User: How does a nanobody grip a surface where oily side chains lie among charged and polar ones? Covering the oily patches can also take water away from their neighbours. The target is limonene-1,2-epoxide hydrolase from Actinomycetota.

Target sequence: MVKPVEIVENFFEVLSSRNLEQILLFFDERSVWQNVPHPPAIGVKGISEMFHTIVHRSSRIQWDIKTASYGVDRAWLERIDRFWIDGVEYAVECNGVFDFDIDNSIIISVRDYVDLGEWRERLTEANL

Starting nanobody: EVQLVESGGGLVQAGGSLRLSCVASGITFGRLFLAWYRQPPGNERDWVATILGKSADYADSVKGRFTVSRDNAKNTLYLQMNSLEPEDTATYYCWDFIDFIWGQGTLVTVSS

Backbone model:
């Protein structure tokens, strides 16, 4: 039986490959991804829109887990989401709750808590 | 909050050109981090173009025909659409990929 930690590790590894088609295999029509408090991205199409720019514009993506807690079908992940655009590293600190359909190895819900104003400021300082 | 207002849509004959604008308001600091999407009638919304940093990126279906640009002083993103085809008929949306906010859209109709 696949465990949440295995799904998380596989997902982060696939994310580092910057292959959007492979990334989307972790989601289905039920899936939602919310950067709280903004409206969620819904389904494979919505999540594709969410990841599109970062995947296509980044030369490297590396999401680092700082601390984690795992339940039966849930993960709490404090992480640093790093990506490199035009040769410049950006880092976004966030904390997220991931819910899984373990039997199908699907991420069905993500709620990320992040300071999006800080993120915008960092991009601006890097002249993007 | 950020608010996005698209304009410049309308009816145009195939082979024609249009320039769309997306004006952002409510941005406290920083640069525009916006992209263009479109939703053809009866279909899902598709990515069209993004400008980030010094370069732009385009969907294959619009490469060479569409050009995205921005004017940060005016908080405006532009989409120059040339050599329009009936398949370009859609509601065009501006999307803020930092705050995840969509504009209301502007309709482009390309007649044959």
């Amino acid at each position: 039986m696949v465990k949440p930690v295995e799904i998380v590790e596989n997902f982060f590894e696939v994310l580092s490959s910057r292959n959007l088609e492979q990334i989307l295999l972790f989601f289905d029509e039920r899936s939602v991804w919310q950067n709280v408090p903004h409206p969620p991205a819904i389904g494979v199409k919505g999540i594709s829109e969410m990841f599109h720019t970062i995947v296509h514009r980044s030369s490297r993506i590396q999401w680092d887990i700082k601390t984690a807690s795992y339940g039966v079908d849930r993960a709490w992940l404090e992480r640093i989401d790093r990506f490199w655009i035009d040769g410049v590293e950006y880092a976004v600190e966030c904390n997220g709750v991931f819910d899984f359909d373990i039997d199908n190895s699907i991420i069905i819900s993500v709620r990320d808590y992040v300071d999006l104003g800080e993120w915008r400021e960092r991009l601006t300082e890097a002249n993007l | 909050e950020v608010q996005l207002v698209e304009s410049g849509g309308g009816l145009v004959q195939a082979g024609g050109s249009l320039r769309l604008s997306c004006v952002a308001s409510g941005i406290t600091f920083g640069r525009l981090f916006l992209a263009w999407y479109r939703q053809p009638p009866g279909n899902e919304r598709d990515w069209v173009a993004t400008i980030l940093g010094k370069s732009a990126d385009y969907a294959d279906s619009v490469k060479g025909r569409f050009t995205v640009s921005r004017d940060n002083a005016k908080n405006t993103l532009y989409l120059q659409m040339n050599s329009l085809e009936p398949e370009d008929t859609a509601t065009y949306y501006c999307w803020d990929f930092i705050d995840f906010i969509w504009g209301q859209g502007t309709l482009v109709t390309v007649s044959s």

Advisor: It has to match shape and charge together, across a site made mostly of helices and loops. All the structures and binding effects here are predictions, and they may be mistaken. Residues are numbered sequentially along each chain, not by an antibody scheme. Each mutant is made from the current lead, initially the starting nanobody, and compared with it.

User: What happens with Ile98 to Leu, in the binder's CDR3?

Advisor: Ile98 rests against the target's Trp119, Arg120 and Leu123. The mutant underperforms in silico and has no reliable pose. Leucine is the same size but branches farther from the backbone, so shape probably matters on this helix.

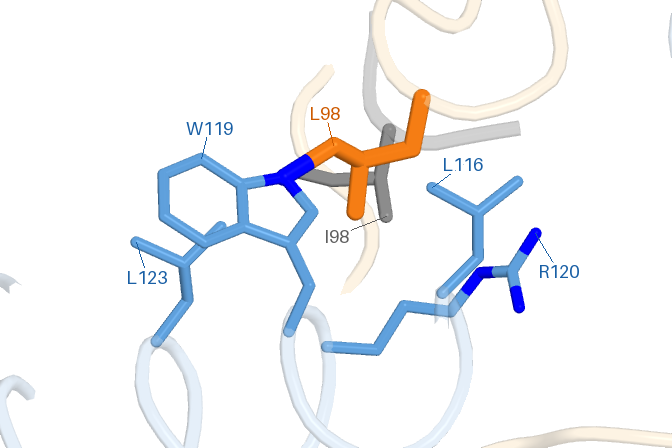
Ile98 to Leu beside Trp119, Arg120 and Leu123, with the old side chain gray, the new one orange and target residues blue. Each close-up shows one of several predicted models, with close polar atoms joined by dashes; the discussion ignores those that don't recur across predictions.

User: And next door, Phe97 to Leu?

Advisor: Phe97 lies against the target's Thr53. This replacement is predicted to destabilize the complex, and its docking is uncertain. Leucine may cover that surface less well than a flat ring.

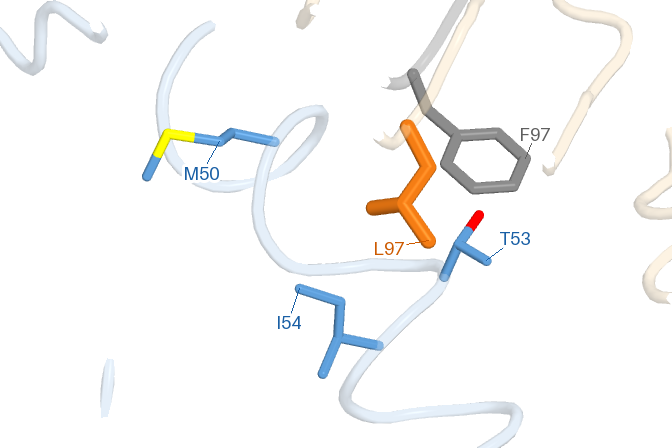
Phe97 to Leu near the target's Met50, Thr53 and Ile54.

User: What about Leu52 to Tyr in CDR2?

Advisor: Leu52 touches the target's Arg57 and Ile85, and its backbone hydrogen-bonds to Arg57. Tyrosine underperforms badly in silico. With no trustworthy pose to inspect, crowding by the larger ring is only a guess.

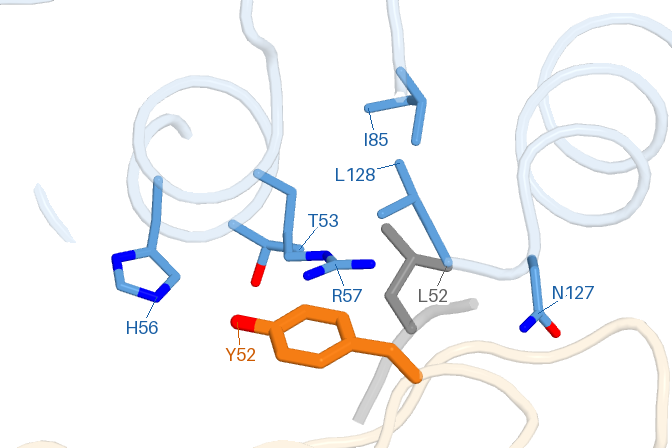
Leu52 to Tyr near the target's His56, Arg57 and Ile85.

User: How does its neighbour fare, with Gly53 to Gln?

Advisor: The binder's Gly53 only grazes the target's Arg57, Asp86 and Leu128. Glutamine is predicted to destabilize the complex, leaving the binding arrangement unclear. The loop may need glycine's small size or its unusual backbone freedom.

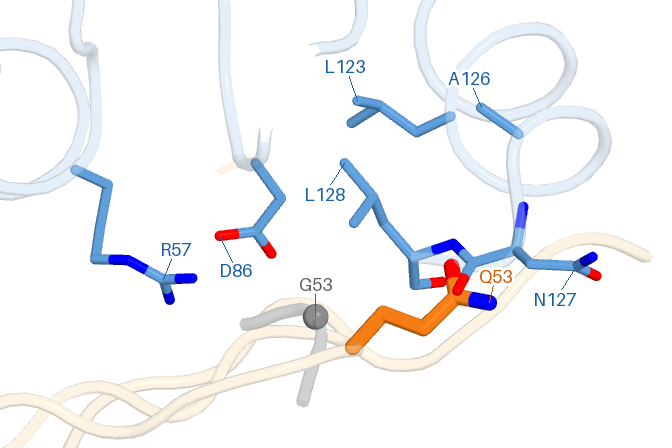
Gly53 to Gln, overlaid on the earlier pose, near the target's Arg57, Asp86 and Leu128.

User: In CDR1, what does Phe33 to Trp do?

Advisor: Phe33 sits against the target's Arg120, Leu123 and Leu128. The tryptophan mutant underperforms in silico, without a dependable pose. The space there may not accept anything larger than a phenyl ring.

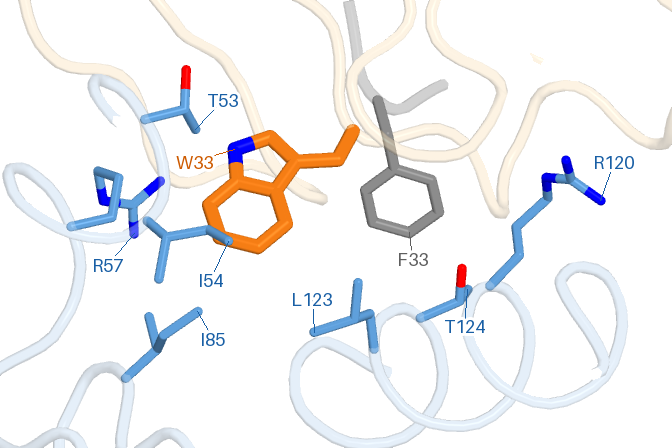
Phe33 to Trp among the target's Arg57, Ile85, Arg120 and Leu123.

User: Back in CDR3, how about Asp96 to Gly?

Advisor: Asp96 forms a salt bridge with the target's Arg120. Glycine is predicted to destabilize the complex severely, and no convincing pose emerges. Losing the charge pair is the likely cause, perhaps along with a looser loop.

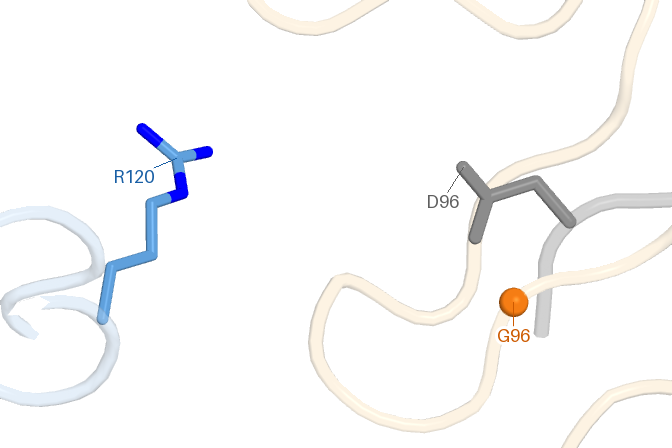
Asp96 to Gly beside the target's Arg120.

User: What comes of Gly30 to Phe in CDR1?

Advisor: Gly30 just brushes the target's Thr124. In silico, this mutant underperforms by a wide margin and cannot be placed with confidence. A ring may have no room so near the helix, or the loop may depend on glycine to turn.

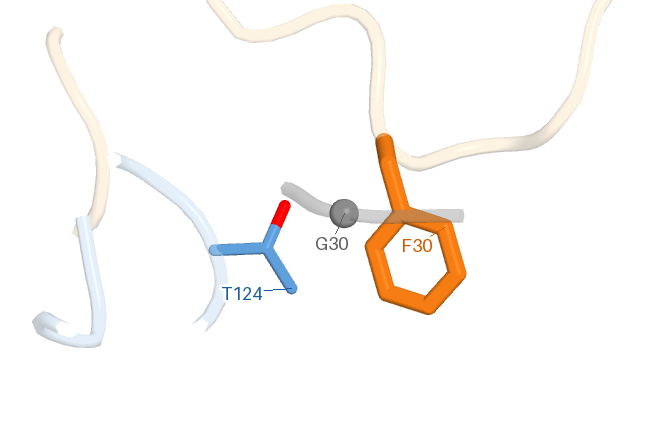
Gly30 to Phe beside the target's Thr124.

User: And Phe100 to Ala in CDR3?

Advisor: Phe100 contacts the target's Asn35 and Met50. The replacement is predicted to destabilize the complex, with no well-defined pose. Lost packing could matter in this particular design, but that does not establish a general need for the ring.

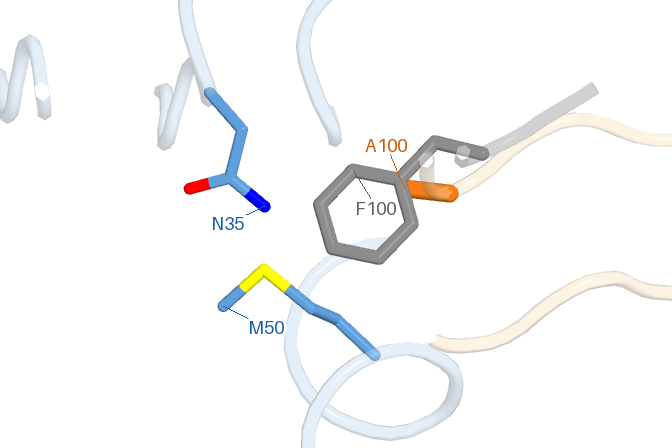
Phe100 to Ala near the target's Asn35 and Met50.

User: What is the effect of Ile27 to Trp in CDR1?

Advisor: Ile27 makes only glancing contact with the target's Arg120. Tryptophan underperforms in silico, and its placement is unreliable. So faint an original contact does little to explain the result.

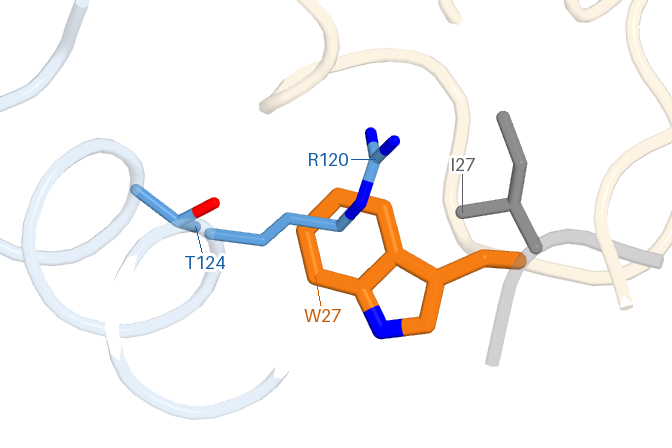
Ile27 to Trp, overlaid on the earlier pose, near the target's Arg120 and Thr124.

User: Suppose CDR3 takes Asp99 to Arg?

Advisor: Asp99 leans on the target's His38 and forms a salt bridge with Arg120. Reversing its charge is predicted to destabilize the complex greatly. No credible pose results, but trading attraction to Arg120 for repulsion is a plausible reason. The starting nanobody is still the current lead.

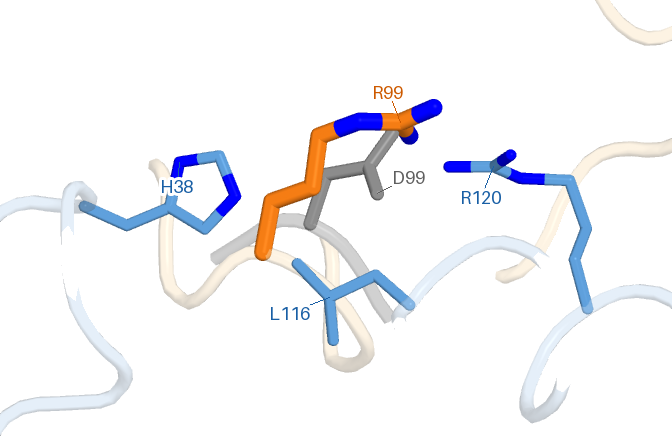
Asp99 to Arg near the target's His38, Leu116 and Arg120.

User: And Asp99 to Glu?

Advisor: This replaces the same partner of the target's His38 and Arg120, and it outperforms in silico. Glu99 keeps the packing and the salt bridge while adding a hydrogen bond to His38. Its extra methylene probably makes it easier to engage both residues. This mutant becomes the current lead.

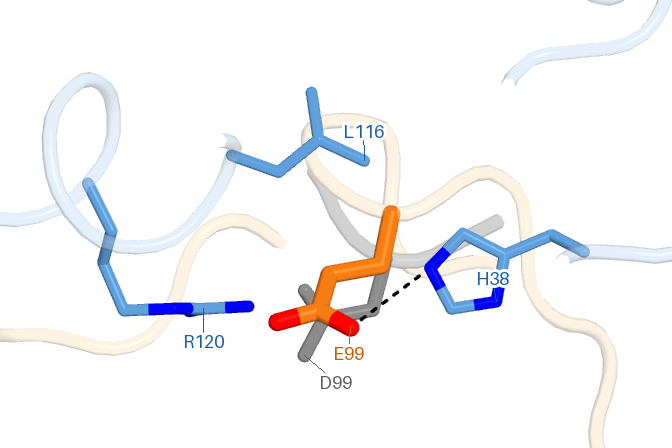
Asp99 to Glu near the target's His38, Leu116 and Arg120.

User: With Glu99 in place, what about Asp96 to Tyr?

Advisor: That removes the salt bridge from Asp96 to the target's Arg120. The mutant underperforms heavily in silico and lacks a reliable pose. Since a small and a large neutral residue both fare poorly, the missing negative charge is the simplest explanation.

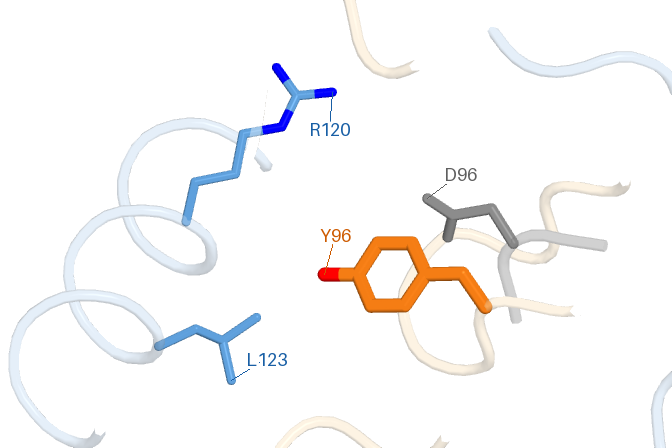
Asp96 to Tyr near the target's Arg120 and Leu123.

User: What does Leu34 to Pro do in CDR1?

Advisor: Leu34 has no consistent contact with the target. Proline is predicted to stabilize the complex greatly, and this mutant becomes the current lead.

Pro34 makes no consistent contact either, but the pose shifts. The backbone of the binder's Gly30 gains hydrogen bonds to the target's Thr124 backbone and to Asn127. The binder's Ile27 leaves Arg120. Its Arg31 loses a backbone hydrogen bond to Arg120 and its packing on Thr124, and now holds its positive charge near that of Arg120. Proline restricts the backbone, so it probably acts indirectly by changing how CDR1 is presented.

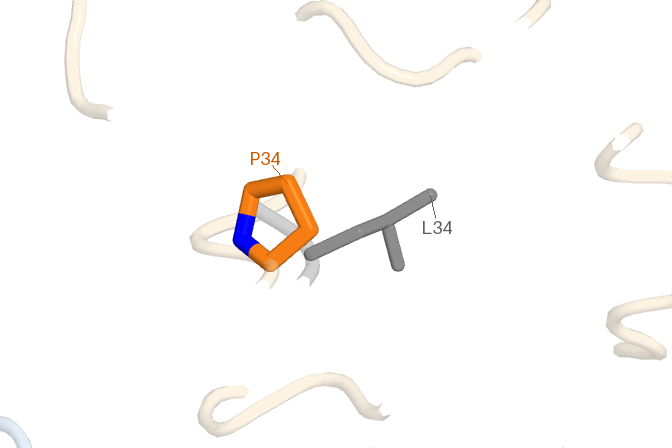
Leu34 to Pro, with no target residue close enough to be drawn.

User: In that pose, how does Phe33 to Tyr fare?

Advisor: Phe33 now nestles among the target's Thr53, Arg57, Ile85, Trp119 and Leu123. Tyrosine is predicted to destabilize the complex sharply. It hydrogen-bonds to Arg57 but loses Trp119 and Leu123. Elsewhere, the binder's Phe97 gains packing on Trp119 and Ile98 on Arg120, while its Arg70 loses a hydrogen bond to the Asn127 backbone. As with tryptophan, a larger, more polar ring seems a poor fit, and the new hydrogen bond evidently does not compensate.

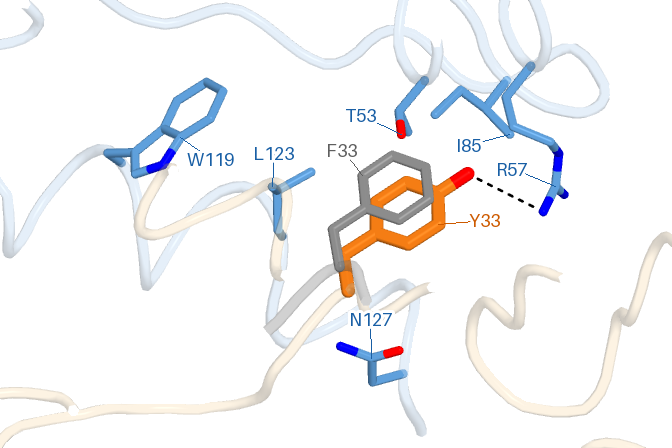
Phe33 to Tyr among the target's Thr53, Arg57, Ile85, Trp119 and Leu123.

User: What about Thr28 to Pro, also in CDR1?

Advisor: Thr28 has no lasting contact with the target, and the mutant performs about the same in silico. Pro28 also stays clear. The binder's Arg31 no longer has its charge near the target's Arg120, but Arg70 loses its hydrogen bond to the Asn127 backbone. These effects may cancel, and the current lead keeps Thr28.

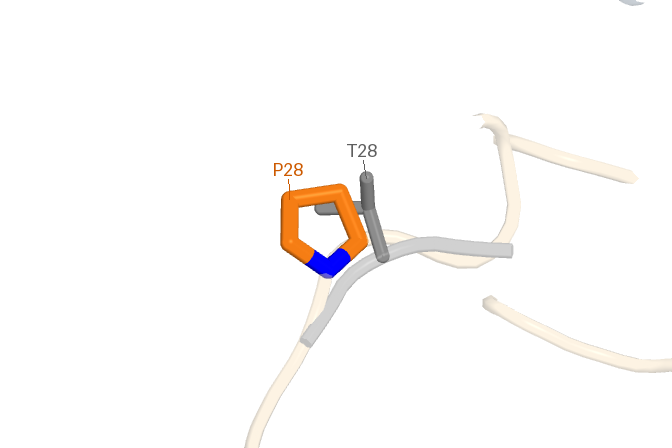
Thr28 to Pro, with no target residue near enough to be drawn.

User: And Arg31 to Leu in the same loop?

Advisor: Arg31 lies against the target's Arg120, bringing like charges together. The leucine mutant outperforms in silico. Leu31 still rests on Arg120, and the binder's Phe97 gains contact with Trp119. Leucine probably preserves the useful packing while removing the repulsion. It joins Pro34 and Glu99 in the current lead.

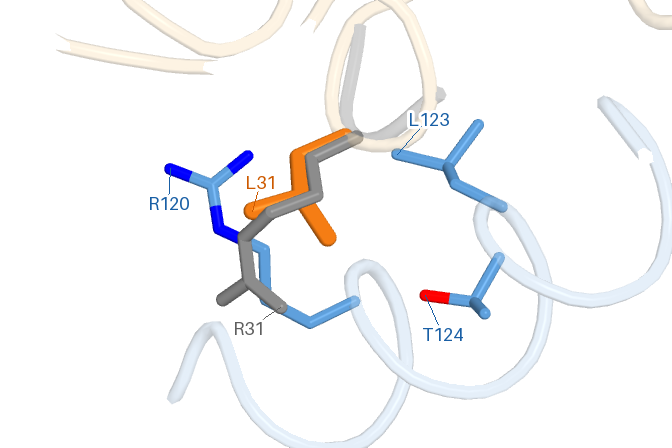
Arg31 to Leu near the target's Arg120, Leu123 and Thr124.

User: Returning to CDR2, what happens with Gly53 to His?

Advisor: The backbone of Gly53 now hydrogen-bonds to the target's Asn127. Histidine is predicted to destabilize the complex. It keeps that bond, adds one to the Ala126 backbone and touches both residues. The binder's Phe29 and Leu32 gain packing on Arg120 and Leu123 respectively, and its Ser55 backbone bonds to Arg57. However, the Phe29 and Gly30 backbones lose their bonds to Asn127, and Leu52 leaves Ala126. A side chain here seems to pry CDR1 away from Asn127.

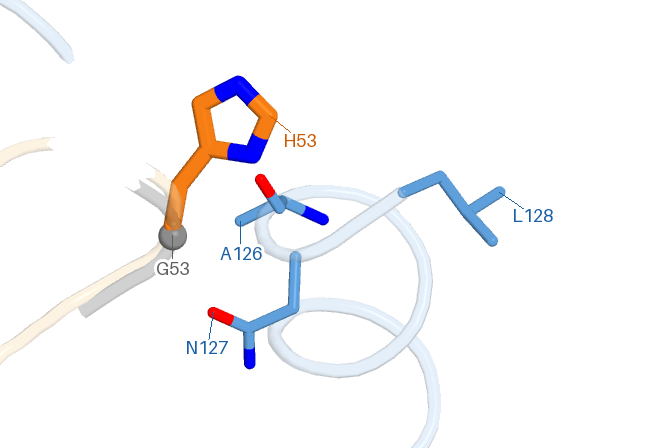
Gly53 to His near the target's Ala126, Asn127 and Leu128.

User: And Gly53 to Tyr?

Advisor: Again the starting point is glycine's backbone bond to the target's Asn127. This mutant underperforms drastically in silico. Tyr53 merely lies against Asn127, and the binder's Phe29, Gly30 and Leu32 lose their backbone bonds to it too. New packing of Phe29 on Arg120, and of Leu32 on Arg120 and Leu123, apparently cannot make up for that. Glutamine, histidine and tyrosine all suggest that this position has little room.

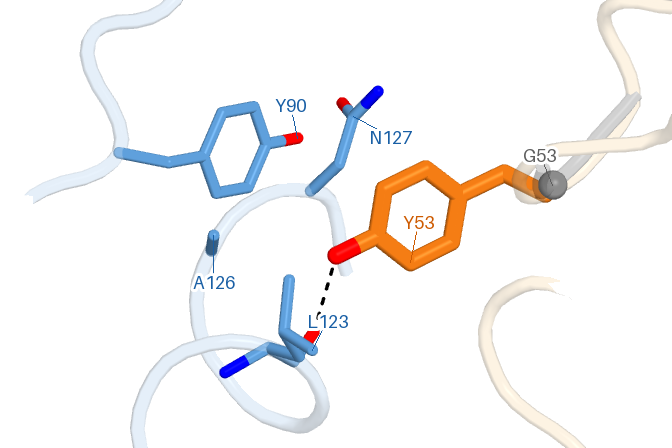
Gly53 to Tyr near the target's Tyr90, Leu123, Ala126 and Asn127.

User: What does Phe100 to Ser do in CDR3?

Advisor: In the current lead, Phe100 covers the target's Pro39, Pro40, Ala41 and Met50. Serine is predicted to leave the stability of the complex about unchanged, and it is not carried forward. It only skims Asn35, His38 and Pro39, so the contacts do not explain the tolerance. Alanine was tested in a different background and pose, and the ring's value may depend on that context.

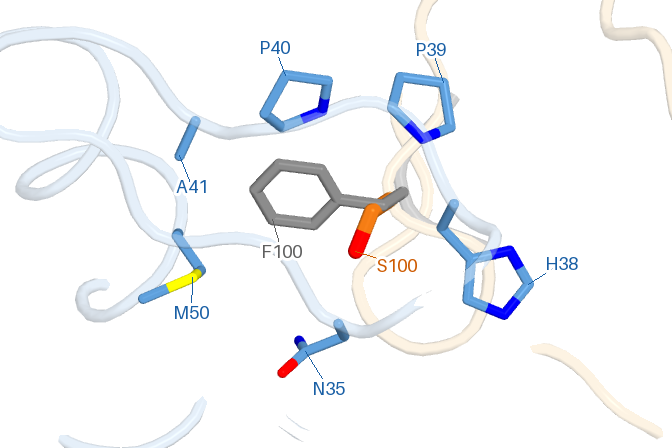
Phe100 to Ser near the target's Asn35, His38, Pro39, Pro40, Ala41 and Met50.

User: Which design is best overall?

Advisor: The one combining Asp99 to Glu, Leu34 to Pro and Arg31 to Leu. It far outperforms the starting nanobody in silico, and its interface is predicted with confidence.

Final nanobody: EVQLVESGGGLVQAGGSLRLSCVASGITFGLLFPAWYRQPPGNERDWVATILGKSADYADSVKGRFTVSRDNAKNTLYLQMNSLEPEDTATYYCWDFIEFIWGQGTLVTVSS

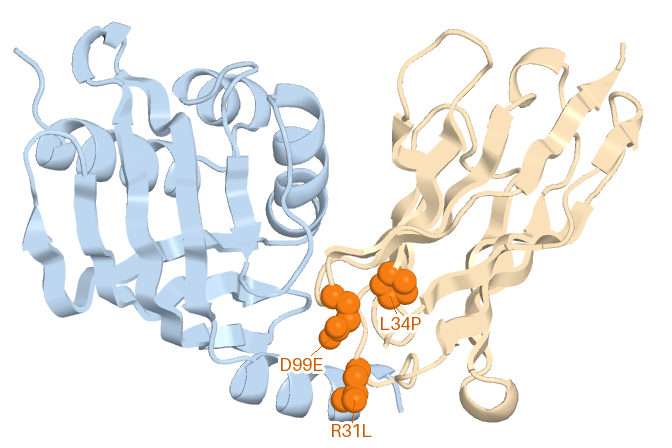
The whole final complex, with the target pale blue, the binder pale orange and the side chains that differ from the start as orange spheres.

User: So what does this target want from a binder?

Advisor: The predictions favor negative charge facing the target's Arg120, from the binder's Asp96 and from Glu99, which also reaches His38. Asp96 resists replacement even though its salt bridge is not among the final design's contacts. Position 31 does better with a neutral, oily side chain against that arginine.

They also favor closely fitted hydrophobic residues. The binder's Phe33 sits among the target's Thr53, Arg57, Ile85, Trp119 and Leu123, its Phe97 on Thr53, Ile54 and Trp119, and its Ile98 on Trp119 and Leu123. Phe100 appears more dispensable in the final pose.

The target's Asn127 is best met by backbone, from the binder's Phe29, Gly30, Leu32 and Gly53, in the pose that follows the introduction of Pro34. Framework residues, including Tyr37, Glu44, Arg45 and Trp47, cover the target's helix from Lys45 to His56, though no mutant tests them.

The predictions argue against positive charge near Arg120, neutral replacements for Asp96, leucine at binder positions 97 or 98, and added bulk at 27, 30, 33, 52 or 53. Above all, they disfavor new side-chain contacts that come at the cost of the backbone hydrogen bonds to Asn127.